# Tuning a helical minibinder against a bacterial ATP-binding protein

The starting design was a 63-residue minibinder that laid two helices and a short third one against a bacterial ATP-binding protein. All the structures here are models, and every gain, loss or tie is a computed estimate, with nothing measured.

Target sequence: MSEAGKLYFLCGKMAAGKSTLARELAQRGAAILLVQDEWLEHLFPDDIVDVPAFAKFSARLRAALTDHICTLLSRGTSVVLDFPGNTRTQRAWFRELLKRAKADHELHFIDAPDELCKAQLRDRSRHLAVGTPWTTDAEFDAITKFFQPPTADEGFNVIRCQRAQGAGDDRREGSATRPIQNTDEPV

Starting binder: MSREKYMKIFRKELEELFKVIKKLEKNSDDSDDSDDSDESDKEYIKLYVEVFLFFLPVFVASN

The binder's first helix ran from the target's Ile48–Val51 stretch to its Glu139–Phe146 helix. Along the way, binder Phe10 rested on target Val51 and Phe54, and binder Glu25 formed a salt bridge with target Lys145. The second helix set binder Leu53 against target Ile143, Phe146 and Phe147, while the third reached target Arg124. Each mutant was built on the best design so far and compared with it.

## The two ends of the binder

Changing arginine 3 to glutamine, in the first helix, increased predicted affinity. The arginine had only leaned against target Asp37, whereas the neutral amide of glutamine made a hydrogen bond to it. That bond may have helped, though the whole binder also shifted. Gln3 was carried forward.

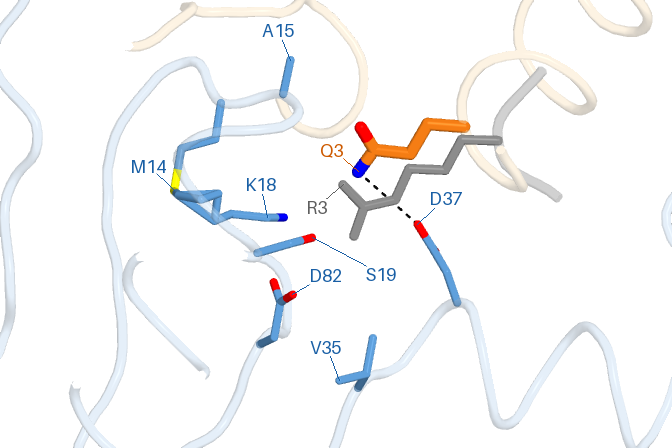
Arginine 3 to glutamine near target Asp37, with the old side chain in gray, the new one in orange and target residues in blue. Only one of the repeated predictions is pictured each time, with dashes for its possible hydrogen bonds; the text follows the consensus of the predictions, so the two can differ.

A mutant combining tyrosine 6 to leucine, phenylalanine 54 to tyrosine, leucine 56 to phenylalanine and valine 58 to isoleucine was predicted to bind worse. Binder Tyr54 used its hydroxyl to add hydrogen bonds to target Asp37 and the Asp82 backbone, but the other positions loosened. Leu6 gave up the tyrosine's contact with target Phe54, Phe56 left target Thr135 and Ile143 to graze Trp134, and Ile58 had no consistent partner. The binder moved, and its Gln3 and Lys5 lost their hydrogen bonds. Together these losses may have outweighed the new bonds.

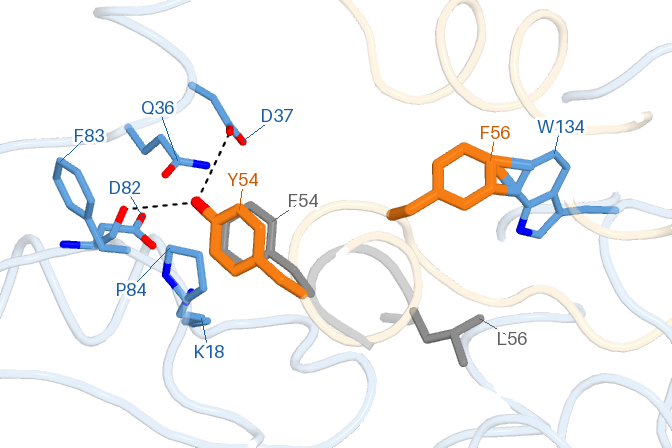
Phenylalanine 54 to tyrosine and leucine 56 to phenylalanine, with target Asp37, Asp82, Phe83, Pro84 and Trp134.

Predicted binding was stronger with glutamate 4 to lysine, tyrosine 6 to lysine, arginine 11 to lysine and valine 49 to threonine. Binder Lys6 traded aromatic packing for a hydrogen bond to the backbone of target Pro45. Lys11 kept the arginine's salt bridge to target Glu139 and its bond to the Trp134 backbone, and also lay against that tryptophan. Thr49 stayed on target Phe146, while Lys4 made no lasting contact.

The binder settled differently, bringing its Phe10 onto target Val49 and Trp134 and losing the hydrogen bonds from its Gln3 and Lys5. Closer packing around Trp134 is a plausible benefit, although no single mutation could be credited. All four were kept in the best design so far.

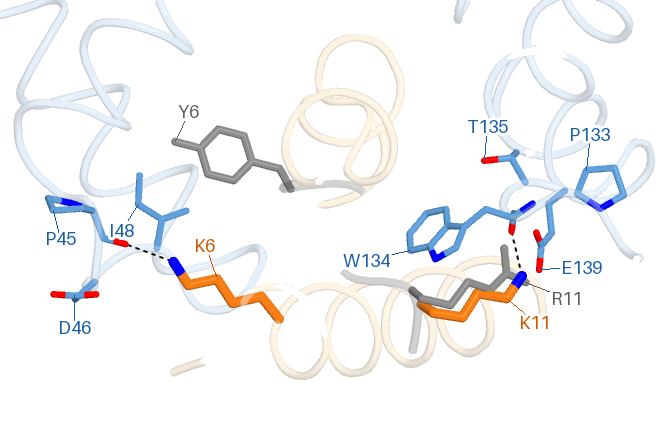
Arginine 11 to lysine and tyrosine 6 to lysine, with target Pro45, Trp134 and Glu139.

## The second helix and the turn beyond it

On its own, leucine 47 to phenylalanine scored far below the best design so far. The leucine had only brushed target Val51 and Ala55, and the larger ring packed against target Pro52 and Ala55. Elsewhere, however, binder Leu14 and Val58 came away from target Trp134, so the local gain may have cost some fit across the interface.

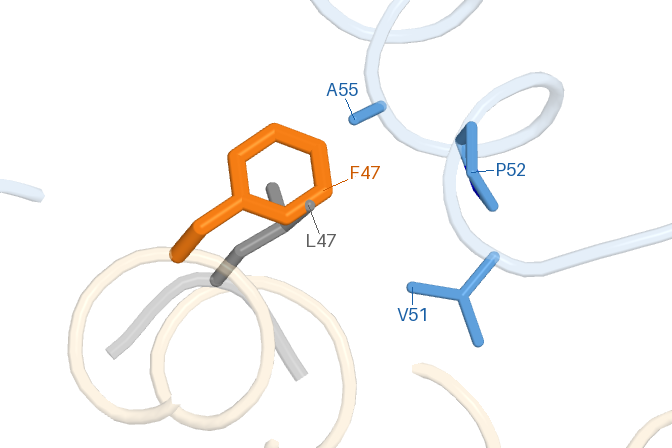
Leucine 47 to phenylalanine beside target Val51, Pro52 and Ala55.

Phenylalanine 54 to serine left predicted affinity about the same. The ring had covered target Asp82, Phe83 and Pro84, and serine reached only Pro84. Binder Phe52 gained contact with target Ile143, while binder Val58 lost target Trp134. The large ring was apparently dispensable, but the mutation was not kept.

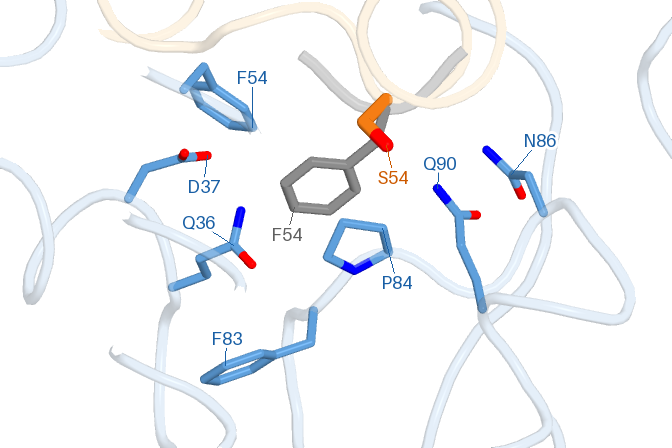
Phenylalanine 54 to serine, with target Phe83, Pro84 and Asn86.

Pairing that serine mutation with methionine 7 to phenylalanine, lysine 46 to methionine and leucine 56 to phenylalanine made predicted binding far weaker. Binder Met7 had touched target Leu128, Leu56 had touched target Leu121, and Lys46 had donated a hydrogen bond to target Thr89, which methionine's side chain cannot do. The mutant could not be placed reliably, so its contacts offered no explanation. Since serine alone had been tolerated, suspicion fell on the other mutations or the combination.

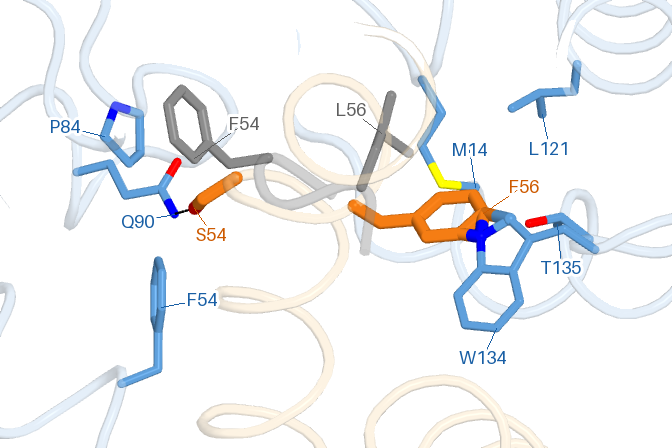
Phenylalanine 54 to serine and leucine 56 to phenylalanine, with target Pro84, Leu121 and Trp134.

## Along the first helix

Isoleucine 9 to valine made no appreciable difference to the score. Both side chains rested on target Asp50, suggesting that isoleucine's extra carbon added little. Isoleucine stayed.

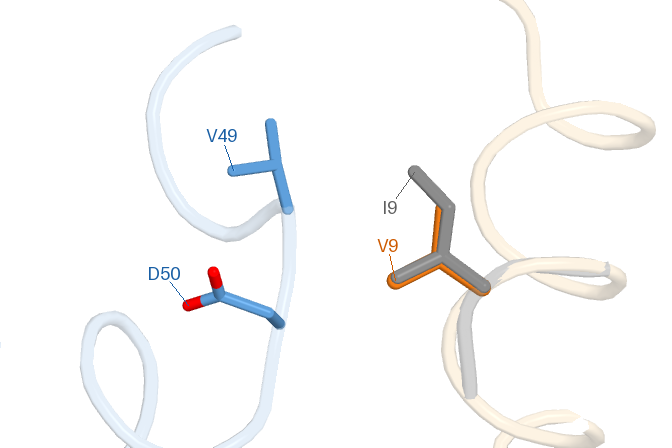
Isoleucine 9 to valine next to target Val49 and Asp50.

With methionine 7 to leucine alone, predicted affinity decreased sharply. The flexible methionine had lain against target Leu128, and the branched leucine left the binder without a trustworthy placement. Contacts could not explain why such a conservative swap cost so much here.

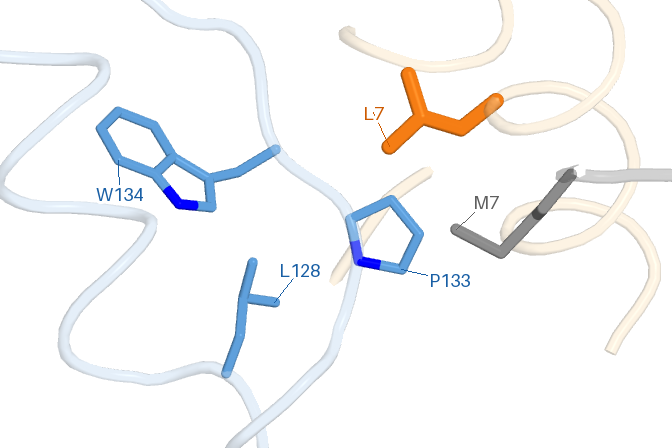
Methionine 7 to leucine, with target Leu128, Pro133 and Trp134.

The mutant carrying methionine 7 to alanine, glutamate 13 to glutamine, leucine 47 to phenylalanine and phenylalanine 54 to tyrosine scored about level and was set aside. Binder Ala7 touched target Pro133 in place of Leu128. Gln13 kept its bond to the backbone of target Val51 while removing a negative charge beside target Asp50. Phe47 packed against target Val51, Pro52 and Ala55, and Tyr54 hydrogen-bonded to target Asp37. As the binder shifted, though, its Phe10, Lys11 and Leu14 lost their packing on target Trp134. Gains and losses may have cancelled.

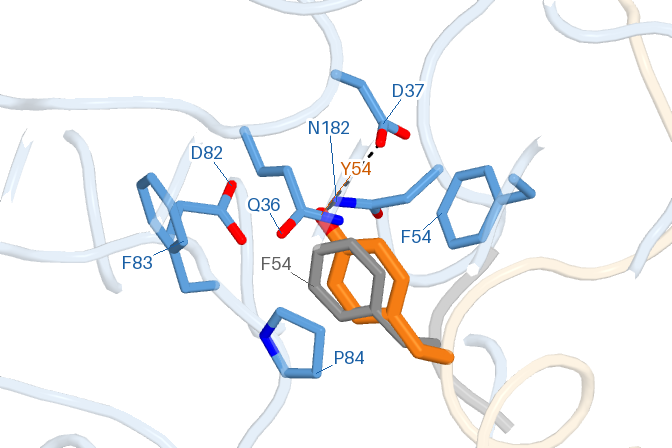
Phenylalanine 54 to tyrosine among target Asp37, Phe54, Phe83 and Pro84.

Lysine 11 to tyrosine, isoleucine 21 to phenylalanine, leucine 47 to methionine and proline 57 to glutamine together proved far inferior by the score. Binder Lys11 and Pro57 had both contacted target Trp134, Ile21 had sat against target Ala142, Ile143 and Phe146, and Leu47 had been marginal. Tyrosine cannot replace lysine's salt bridge to target Glu139, which is one possible cause, but no dependable model of the complex emerged to check it.

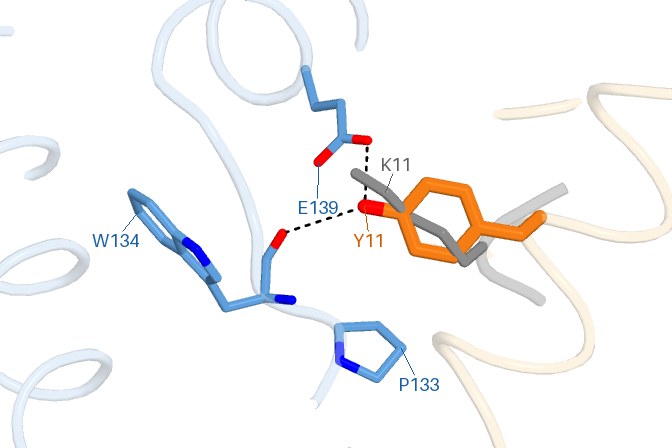
Lysine 11 to tyrosine, with target Pro133, Trp134 and Glu139.

Methionine 1 to tryptophan, at the binder's tip, was predicted to bind worse. Methionine had touched target Val49, while the bulky indole found no stable contact. Binder Met7 gained target Trp134, but binder Val58 lost it, Phe10 left target Val49, and Lys6 lost its bond to target Pro45. The tip seemed to help seat the helix behind it.

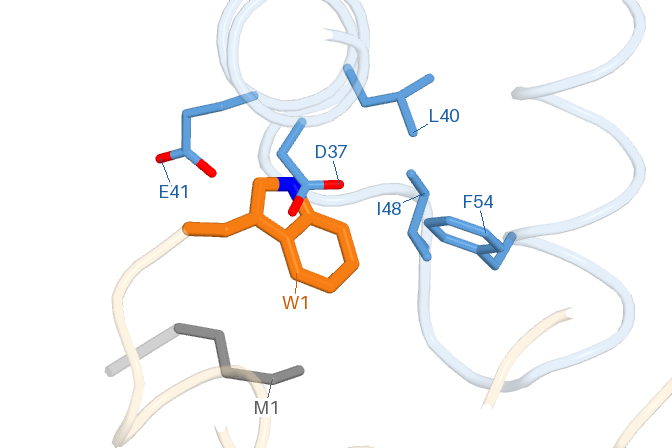
Methionine 1 to tryptophan, with the old binder laid onto the new pose and target Asp37, Leu40, Glu41, Ile48 and Phe54 drawn.

## The aromatic residues and their neighbors

Predicted binding became much weaker with phenylalanine 55 to tryptophan, in the turn after the second helix. The phenylalanine had packed against target Phe54, whereas tryptophan merely skimmed target Asp37. Binder Phe10, Ile21 and Lys46 also lost their contacts with target Trp134, Ile143 and Thr89, respectively. The larger ring probably did not fit the same space.

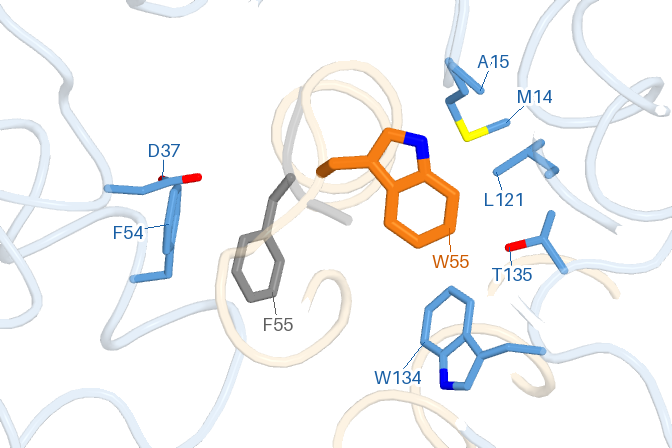
Phenylalanine 55 to tryptophan, with target Asp37, Phe54 and Trp134.

Combining phenylalanine 10 to histidine, phenylalanine 18 to tyrosine, glutamate 25 to arginine and phenylalanine 54 to tyrosine produced a large decrease in predicted affinity. The complex was too uncertain to read contacts from. Chemically, histidine put a polar ring where binder Phe10 had met target Val49, Val51 and Trp134, and Tyr18 added a hydroxyl near target Ala138 and Ala142. Arginine reversed the charge that had paired with target Lys145. Any of these could have hurt, while binder Tyr54 had already appeared in a mutant that held level.

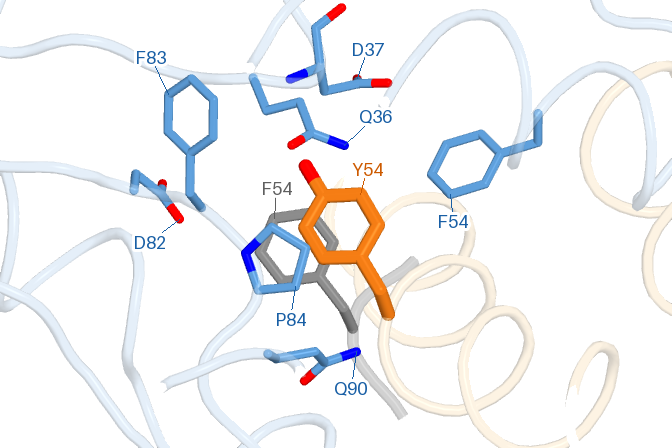
Phenylalanine 54 to tyrosine, with target Asp37, Asp82, Phe83 and Pro84.

The score hardly moved with lysine 11 to arginine, leucine 47 to phenylalanine, threonine 49 to alanine and phenylalanine 54 to tyrosine, and none was kept. Binder Arg11 preserved the polar links to target Trp134 and Glu139, though not the packing on Trp134, and Ala49 still reached target Phe146. Phe47 again covered target Val51, Pro52 and Ala55, and Tyr54 bonded to the backbone of target Asp82. Phe47, so costly alone, had now been tolerated twice alongside Tyr54, suggesting that its effect depended on other mutations.

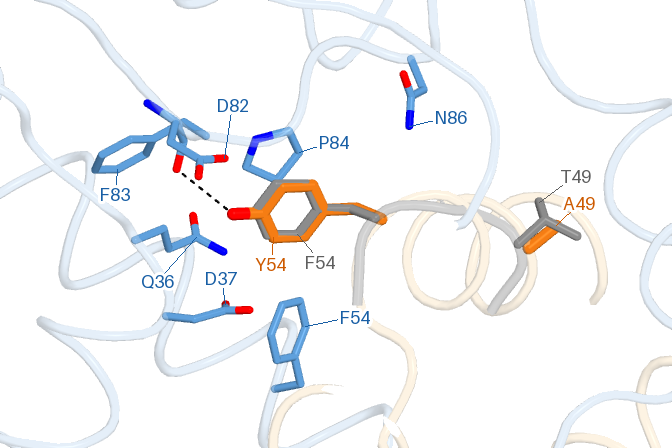
Phenylalanine 54 to tyrosine and threonine 49 to alanine, with target Asp37, Asp82, Phe83 and Pro84.

A mutant with methionine 7 to leucine, phenylalanine 54 to serine, leucine 56 to aspartate and valine 60 to phenylalanine was predicted to bind better. Binder Asp56 exchanged packing on target Leu121 for a salt bridge with target Arg124, and Ser54 hydrogen-bonded to target Asn86. Phe60 reached target Phe54, where valine had only grazed target Asp37. Leu7 moved from methionine's site on target Leu128 to Trp134, which binder Phe52 and Phe55 also joined as Val58 left.

Alone, Leu7 had been very damaging and Ser54 neutral. The improvement therefore probably involved Asp56, Phe60 or the way all four fitted together, and the whole set was kept.

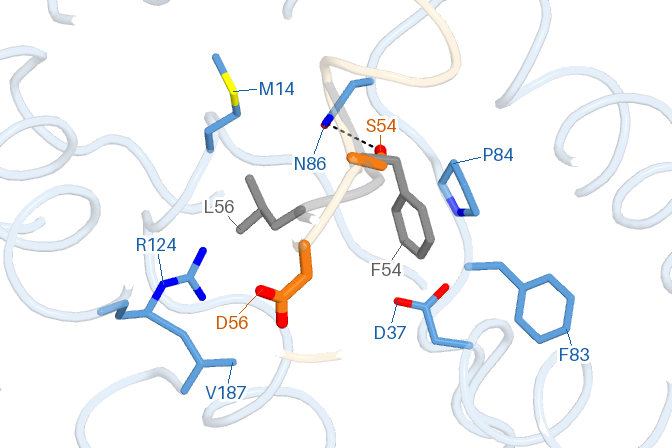
Phenylalanine 54 to serine and leucine 56 to aspartate, with target Pro84, Asn86 and Arg124.

## The interface as a whole

That mutant was the best design overall, scoring far above the start with a confidently modelled interface. It carried Gln3, Lys4, Lys6, Leu7, Lys11, Thr49, Ser54, Asp56 and Phe60.

Final binder: MSQKKKLKIFKKELEELFKVIKKLEKNSDDSDDSDDSDESDKEYIKLYTEVFLSFDPVFFASN

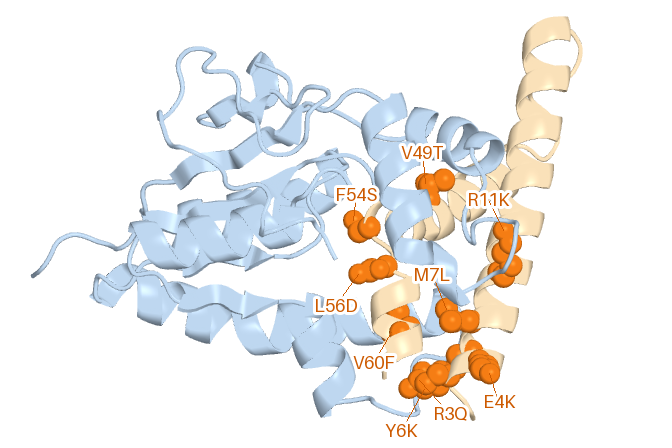
The final complex, with the target in pale blue, the binder in pale orange and side chains that differ from the start as orange spheres.

The predictions favored nonpolar cover on two target regions. Target Trp134, Val51 and Phe54 were served by aromatics at binder positions 10, 52, 55 and 60, with leucines at 7 and 14 on the tryptophan. Target Ala142, Ile143 and Phe146 were covered by binder Phe18, Ile21 and Leu53. Around these regions, the favored design matched charges, with a positive side chain at binder position 11 for target Glu139 and negative ones at 25 and 56 for target Lys145 and Arg124. Binder Lys6, Lys46, Glu50 and a small polar residue at 54 supplied hydrogen bonds.

The predictions argued against tryptophan at binder positions 1 and 55, and against combinations that put phenylalanine at 56 or removed the salt bridges at 11 or 25. Leucine at 7 and phenylalanine at 47 were disfavored alone and acceptable only alongside other mutations, so each is best judged with the rest of the interface in place.